A phenylalanine on a helix is the most distinctive residue of this site on aspartate kinase from Bacillota. Near it lie leucines, a row of lysines, an acidic loop and a strand whose edge pairs with a strand of an 82-residue minibinder.

Target sequence: MNSPISQITTEENVTLITLDNIPANTQDIARIFSAIGKSGVNIDMISQTSPYKGSVNISFSLQDEDLFTVLKTLKSFKADYEDLRIDINSNNVKISLFGEGMKTTPGTAAKTMELLAQNDIDIQLITTSEVDISYLISAADKDKAVKCFKEYFNI

Starting binder sequence: MKKFRITMEAAGEPDENGKPKKVSFKLIDEDDDSEIEAISDVETGKLVVDDKEELKKLIKENPNSEVLLEAFLRLIEEEEKQ

Modelled complex:
């Protein structure tokens, strides 16, 4: 197999949540995510900034159907975290690029980012492993993104 | 397809301890930055929305964004029942 990428999958109906100005300590972070977990919501694609001036920002994804439950849970935290700002958007798609060839092909992530940029597709969130790159993008860009990846990687 | 987002942040003057008295919930149209705002009083939990009829119209006109718009409307309606 020549290509670093052998499989593309998509997951639709994804909501992105960004929490700005969370106190930069693990107890506060764990308290918030524990409450979301206890509400029965399965979260995905978590990214956290490095601490800056005592705060972190965290973005994560979940299914659109869980949006209201999480919104209510987060509203209850606003009284406890006065500087917390919450941003929520939906109608996103997760595109996952999988390939064992990535282990031996440096620059695969850079190439996939370049392909998205060439097609004017904004990236909202990225997660990676040795064999998987996942992008969260607007659902409106799904077909264009899938097409450009399939064409370049010959899938 | 229209894309929206919801924001939640402190609104107005804080109390004497620096705590927010009000929380602003905004539904924002990402194409033109137009907003529908609901203000929640922290003590009572009461929500007042600027234009509920416009929200219902947006839901009807934007079926692909329905989940986010419906969640915003549902938040407002549940607070009004209290």
């Amino acid at each position: 197999m020549n290509s670093p990428i052998s499989q593309i999958t998509t997951e639709e109906n994804v909501t992105l949540i960004t929490l700005d100005n969370i106190p930069a300590n693990t107890q506060d972070i764990a308290r918030i995510f524990s409450a979301i977990g206890k509400s029965g919501v399965n979260i995905d694609m978590i990214s956290q900034t490095s601490p800056y001036k005592g705060s972190v920002n965290i973005s994560f994804s979940l299914q659109d159907e869980d949006l209201f439950t999480v919104l209510k849970t987060l509203k209850s935290f606003k009284a406890d975290y006065e500087d917390l700002r919450i941003d929520i958007n939906s109608n996103n798609v997760k595109i996952s690029l999988f390939g064992e060839g990535m282990k031996t092909t440096p620059g695969t992530a850079a190439k996939t980012m370049e392909l998205l940029a060439q097609n004017d597709i904004d990236i909202q969130l990225i997660t990676t492993s040795e064999v998987d790159i996942s992008y969260l993008i607007s659902a409106a860009d799904k077909d264009k993104a899938v097409k450009c990846f399939k064409e370049y990687f010959n899938i | 397809m229209k894309k929206f987002r919801i924001t939640m942040e402190a609104a107005g003057e804080p109390d004497e301890n620096g705590k927010p008295k009000k929380v602003s919930f905004k539904l924002i149209d990402e194409d033109d930055d137009s907003e529908i705002e609901a203000i929640s009083d922290v003590e009572t939990g009461k929500l007042v929305v600027d234009d509920k009829e416009e929200l219902k119209k947006l839901i009807k006109e934007n079926p692909n964004s329905e989940v986010l718009l419906e969640a915003f409307l549902r938040l407002i309606e549940e607070e009004e029942k209290q």

All structures here are computed, and each verdict on binding is a prediction drawn from the modelled interface, not a measurement.

## Mutant 1

Problem: Is S40Q/A71K predicted to compromise binding relative to the starting design?

Solution: Yes, severely. Binder A71 rests against target L67 and F68, while binder S40 only grazes target K75. A long, charged lysine probably fits poorly against that hydrophobic pair, but the mutant has no reliable pose and neither mutation is tested alone.

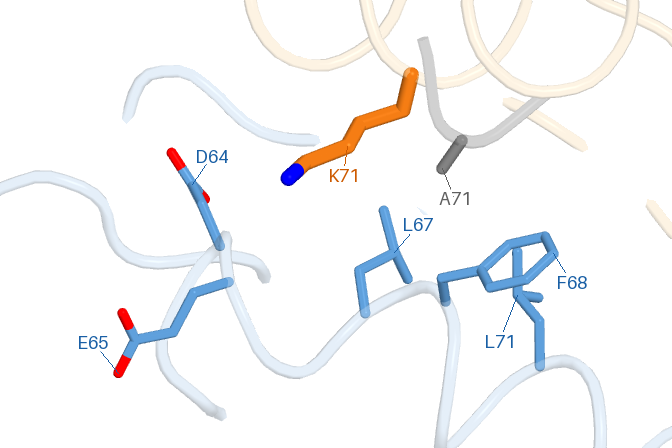
A71K near target L67, F68 and L71, with the old side chain gray, the new one orange and target residues blue. Throughout, dashed lines are the polar contacts of just the one model drawn; only those that persist from model to model count as bonds in the text.

## Mutant 2

Problem: Is the F4I/M8E mutant expected to bind the target worse?

Solution: Yes, far worse. Binder M8 pairs its backbone with target I86 and lies against target K75 and I86, whereas binder F4 hardly reaches the target. No dependable pose emerges, but burying a charge at position 8 is a plausible cost. The starting design stays.

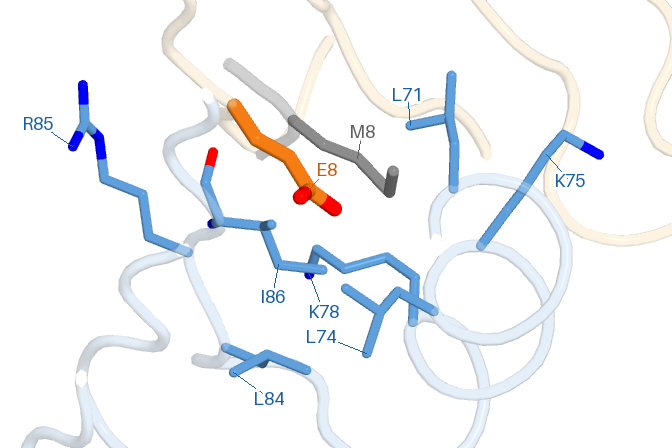
M8E overlaid on the earlier pose, near target L74, K75 and I86.

## Mutant 3

Problem: In what direction, if any, would A10S/R74E move predicted binding?

Solution: Upward. Binder A10 only brushes the target, but serine hydrogen-bonds to target K78 and the backbone of E82, suggesting that a small hydroxyl suits this polar spot. Binder position 74 touches target F68 with either charge, and binder S65 gains a hydrogen bond to target N91. Both mutations carry forward, their contributions unseparated.

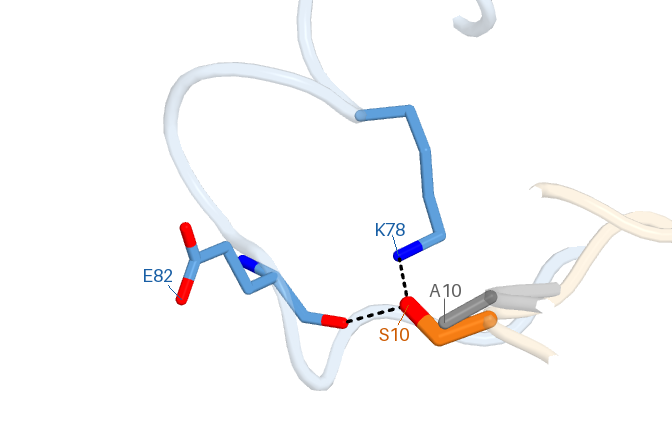
A10S beside target K78 and E82.

## Mutant 4

Problem: Indicate whether S65L/L68N raises, lowers or preserves predicted binding.

Solution: It lowers it sharply. Binder L65 cannot keep serine's hydrogen bond to target N91. Binder L68 covers target L67, I88, N89 and S90, whereas asparagine offers only a hydrogen bond to S90, probably a poor exchange for nonpolar packing.

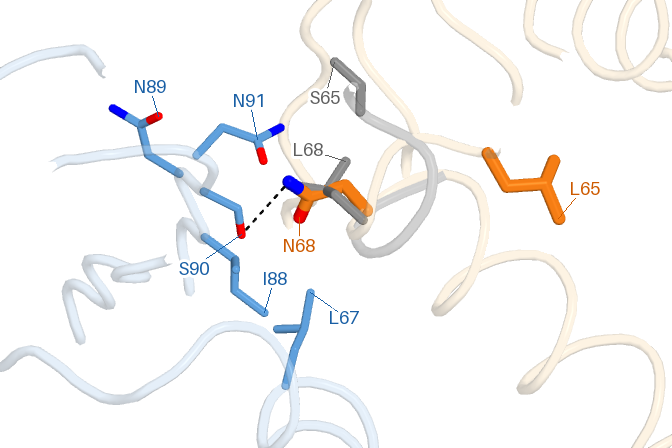
L68N and S65L near target L67, S90 and N91.

## Mutant 5

Problem: Could E9I/S65G cost the binder some of its predicted grip?

Solution: Yes, a great deal. The mutations remove the side chains behind two polar links: binder E9's salt bridge to target R85 and binder S65's hydrogen bond to target N91. Either loss may matter, but the mutant cannot be placed with confidence.

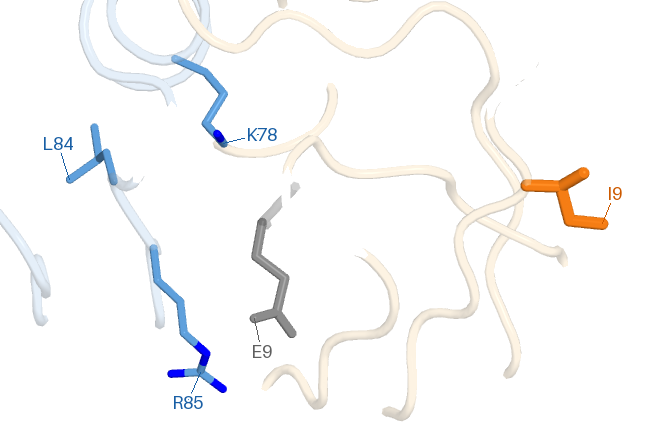
E9I overlaid on the earlier pose, near target K78, L84 and R85.

## Mutant 6

Problem: Does E9R/V67F compromise modelled binding relative to the best design so far?

Solution: Yes, it does. Binder R9 puts a positive charge beside target R85, where glutamate forms a salt bridge. It bridges to target D87 instead, but binder R5 loses that same partner, so the exchange probably gains little. Binder F67 keeps valine's contact with target D64 and trades target L67 for E65.

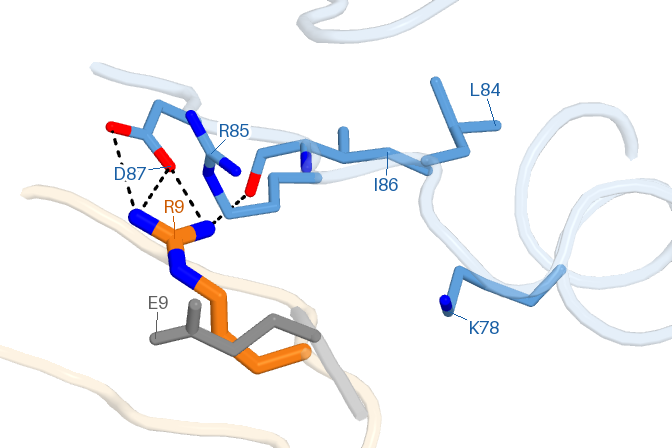
E9R near target R85, I86 and D87.

## Mutant 7

Problem: Is the T7V/V23I mutant predicted to bind worse?

Solution: No, better. Binder V23 has no steady contact in the best design so far, while the longer isoleucine reaches target K78 and A79, plausibly filling a gap. Binder V7 keeps threonine's contact with target R85 but leaves D87, and binder S10 adds a hydrogen bond to target E82. Both mutations are kept.

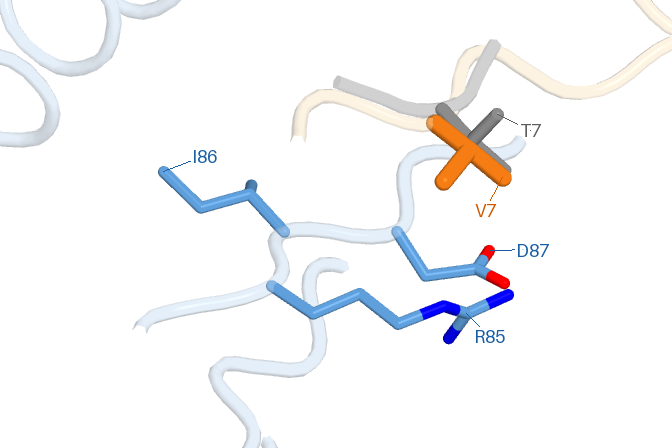
T7V beside target R85, I86 and D87.

## Mutant 8

Problem: Which way, if any, would K3Q/G18P move computed binding?

Solution: Downward. Binder K3 hydrogen-bonds to target N89, N92 and the backbone of S90; glutamine switches to target S138 and the backbone of N91. Binder P18 loses glycine's faint touch on target E82, and binder S10 loses part of its hold there. The rearranged bonds or a stiffer loop could be responsible.

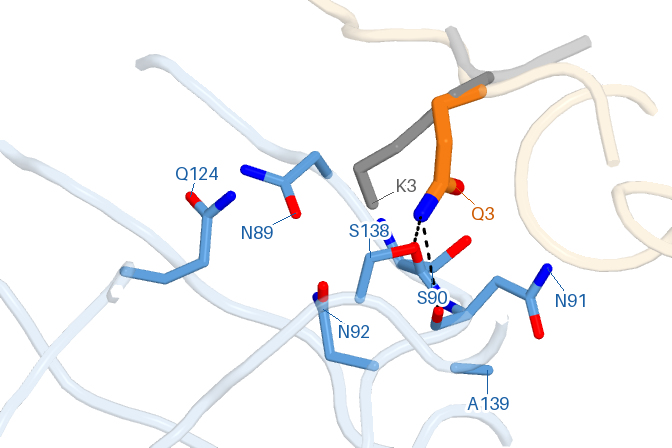
K3Q among target N89, S90, N91, N92 and S138.

## Mutant 9

Problem: Indicate whether F25I/L75F raises, lowers or preserves expected binding.

Solution: It raises it. Binder L75 touches target F68 and L71, and phenylalanine extends that contact to target K72 and K75. A broad ring likely suits this helix face, where lysine stems add nonpolar surface. Binder position 25 stays against target K75. The pair joins the best design so far.

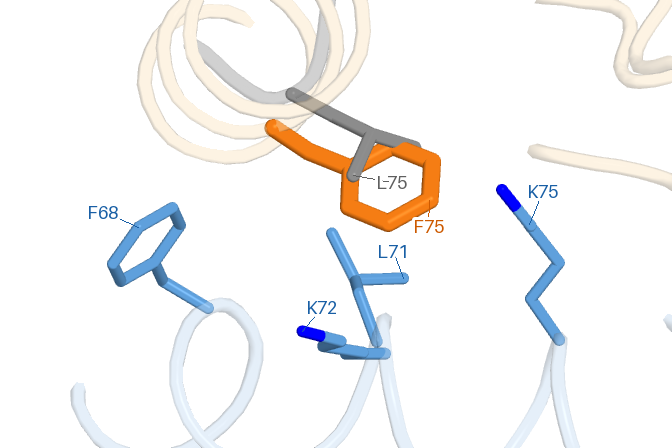
L75F against target F68, L71, K72 and K75.

## Mutant 10

Problem: Could V7W/P20K loosen the binder's modelled grip?

Solution: Yes, the grip loosens. Binder P20 nestles against target K78, A79, Y81 and E82, whereas lysine makes only a backbone hydrogen bond to E82. Binder W7 spreads from target R85 onto I86 and D87, but binder E9 loses its salt bridge to target R85. The added bulk apparently fails to repay these losses.

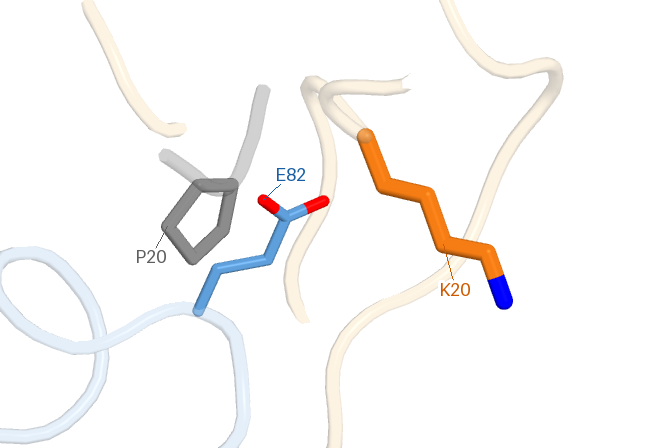
P20K near target E82, with the old binder overlaid on the new pose.

## Mutant 11

Problem: Is S10P/I23V predicted to compromise binding relative to the best design so far?

Solution: Yes, heavily. Binder P10 touches target D83 but gives up serine's hydrogen bonds to target K78 and E82. Proline also lacks a backbone NH and may distort the strand. Shortening binder I23 keeps its contact with target K78 but loses A79.

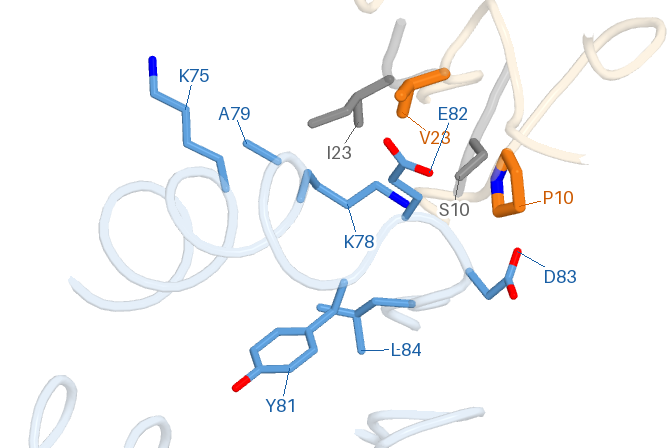
S10P and I23V near target K78, A79, E82 and D83.

## Mutant 12

Problem: Is the I23V/F75L mutant expected to bind worse?

Solution: Yes, worse. Both positions revert to their smaller starting residues: binder V23 loses target A79, and binder L75 loses target K72. Binder E78 regains a salt bridge to target K72, which seemingly does not offset the reduced packing.

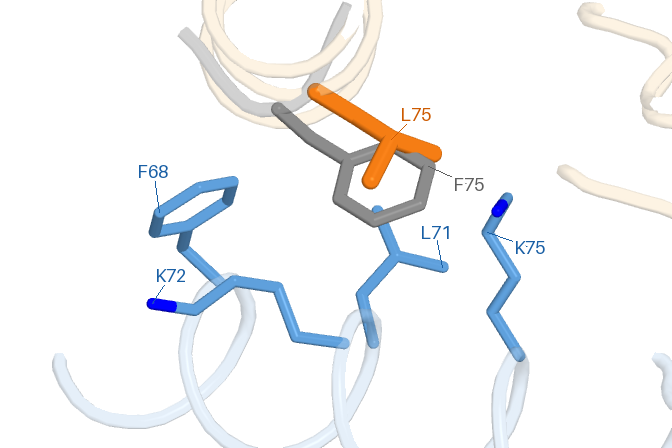
F75L against target F68, L71, K72 and K75.

## Mutant 13

Problem: In what direction, if any, would I23E/L68Q move predicted binding?

Solution: Steeply downward. Binder E23 loses isoleucine's contact with target A79 and touches target K78 without forming a salt bridge. Binder Q68 hydrogen-bonds to target S90 but drops leucine's contacts with target L67 and N89. As in mutant 4, a polar bond appears a weak substitute for packing, though neither mutant isolates position 68.

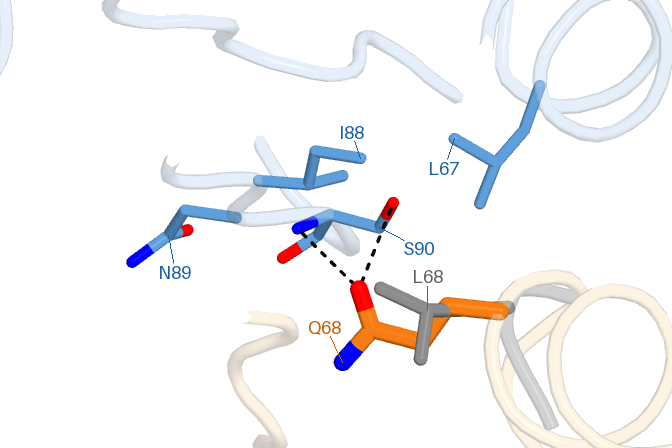
L68Q near target L67, I88, N89 and S90.

## Mutant 14

Problem: Indicate whether P20I/L68V raises, lowers or preserves computed binding.

Solution: It lowers it. Binder I20 loses proline's contact with target Y81, and neighbouring binder K19 loses its salt bridge to target D80. Binder V68 still touches target N89 and S90 but falls short of L67. Both replacements are nonpolar, which suggests that shape and reach also matter.

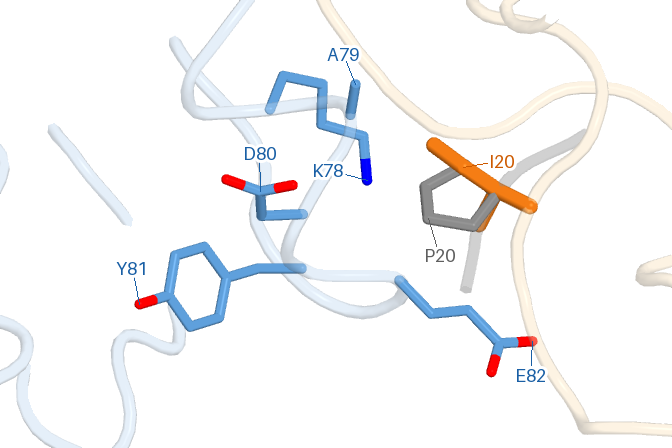
P20I beside target K78, A79, D80, Y81 and E82.

## Mutant 15

Problem: Could E9L/E66L cost the binder some of its predicted grip?

Solution: Yes, much of it. Leucine cannot reproduce binder E9's salt bridge to target R85, while binder E66 only skims target S90 and N91. The lost charge pairing fits mutants 5 and 6, but with a second mutation and no trustworthy pose, it remains an inference.

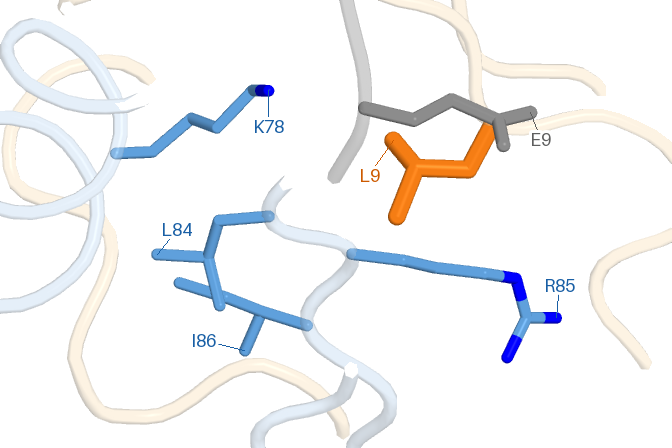
E9L overlaid on the earlier pose, near target K78, R85 and I86.

## Mutant 16

Problem: Does M8D/A71I compromise modelled binding relative to the best design so far?

Solution: Yes, greatly. Binder M8 lies against target L74, K75 and I86, a largely nonpolar setting unlikely to welcome aspartate. Isoleucine may crowd target L67 and F68, where binder A71 fits. No reliable pose is available to check either idea.

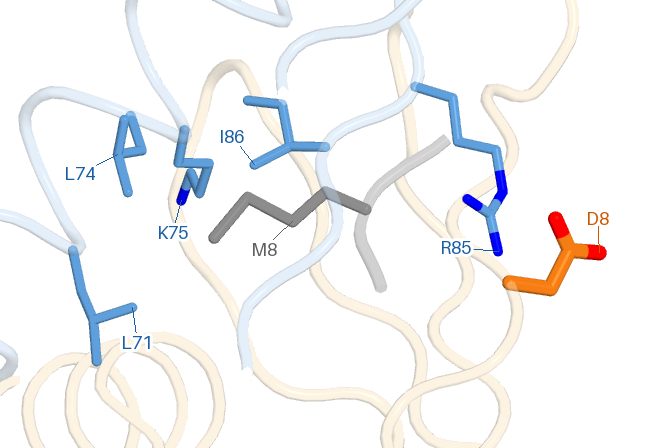
M8D overlaid on the earlier pose, near target L74, K75 and I86.

## Mutant 17

Problem: Is the S10N/E78Q mutant predicted to bind worse?

Solution: Yes, worse. Binder N10 keeps the hydrogen bonds to target K78 and the E82 backbone, but loses serine's further bond to E82. Binder Q78 retains little of glutamate's contact with target F68, and binder K19 shifts from target D80 toward E82. These modest changes do not single out a cause.

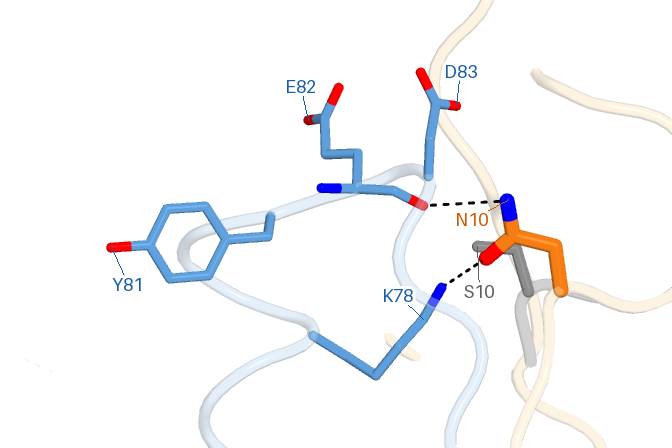
S10N near target K78, Y81, E82 and D83.

## What the target wants

The best design overall is mutant 9, which carries T7V/A10S/V23I/F25I/R74E/L75F. It is predicted to bind far better than the start, with a confidently modelled interface.

Final binder sequence: MKKFRIVMESAGEPDENGKPKKISIKLIDEDDDSEIEAISDVETGKLVVDDKEELKKLIKENPNSEVLLEAFLEFIEEEEKQ

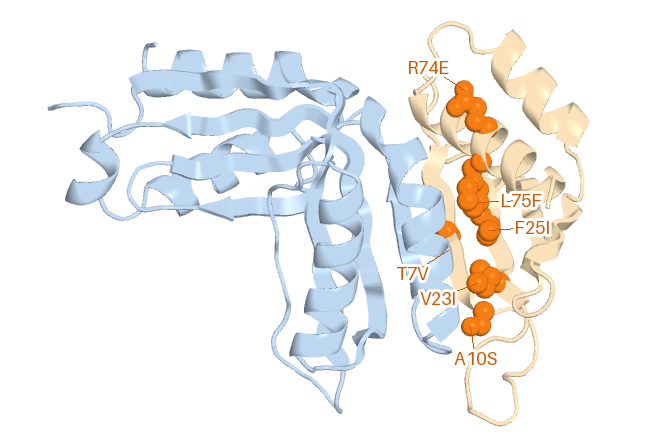
The final complex, with the target pale blue, the binder pale orange and side chains that differ from the start as orange spheres.

Because the mutations come in pairs, each positional preference is an inference. Along the binder's first strand, the predictions favor backbone pairing of I6 and M8 with target I88 and I86, and a nonpolar side chain at position 8. They also favor complementary charges, binder E9 with target R85 and binder R5 with target D87, and a small hydroxyl at binder position 10 for target K78 and E82.

On the binder's helix, they favor a small A71 against target L67 and F68, a leucine at position 68 that reaches target L67, and an aromatic F75 across the target's helix face. At the edges, they favor binder P20 and I23 around target K78 and A79, and binder K3 near target N92.

The predictions disfavor charged or polar side chains at binder positions 8 and 68, bulk at 71, shorter side chains at 23, 68 and 75, proline at 10, and replacement of E9 or P20.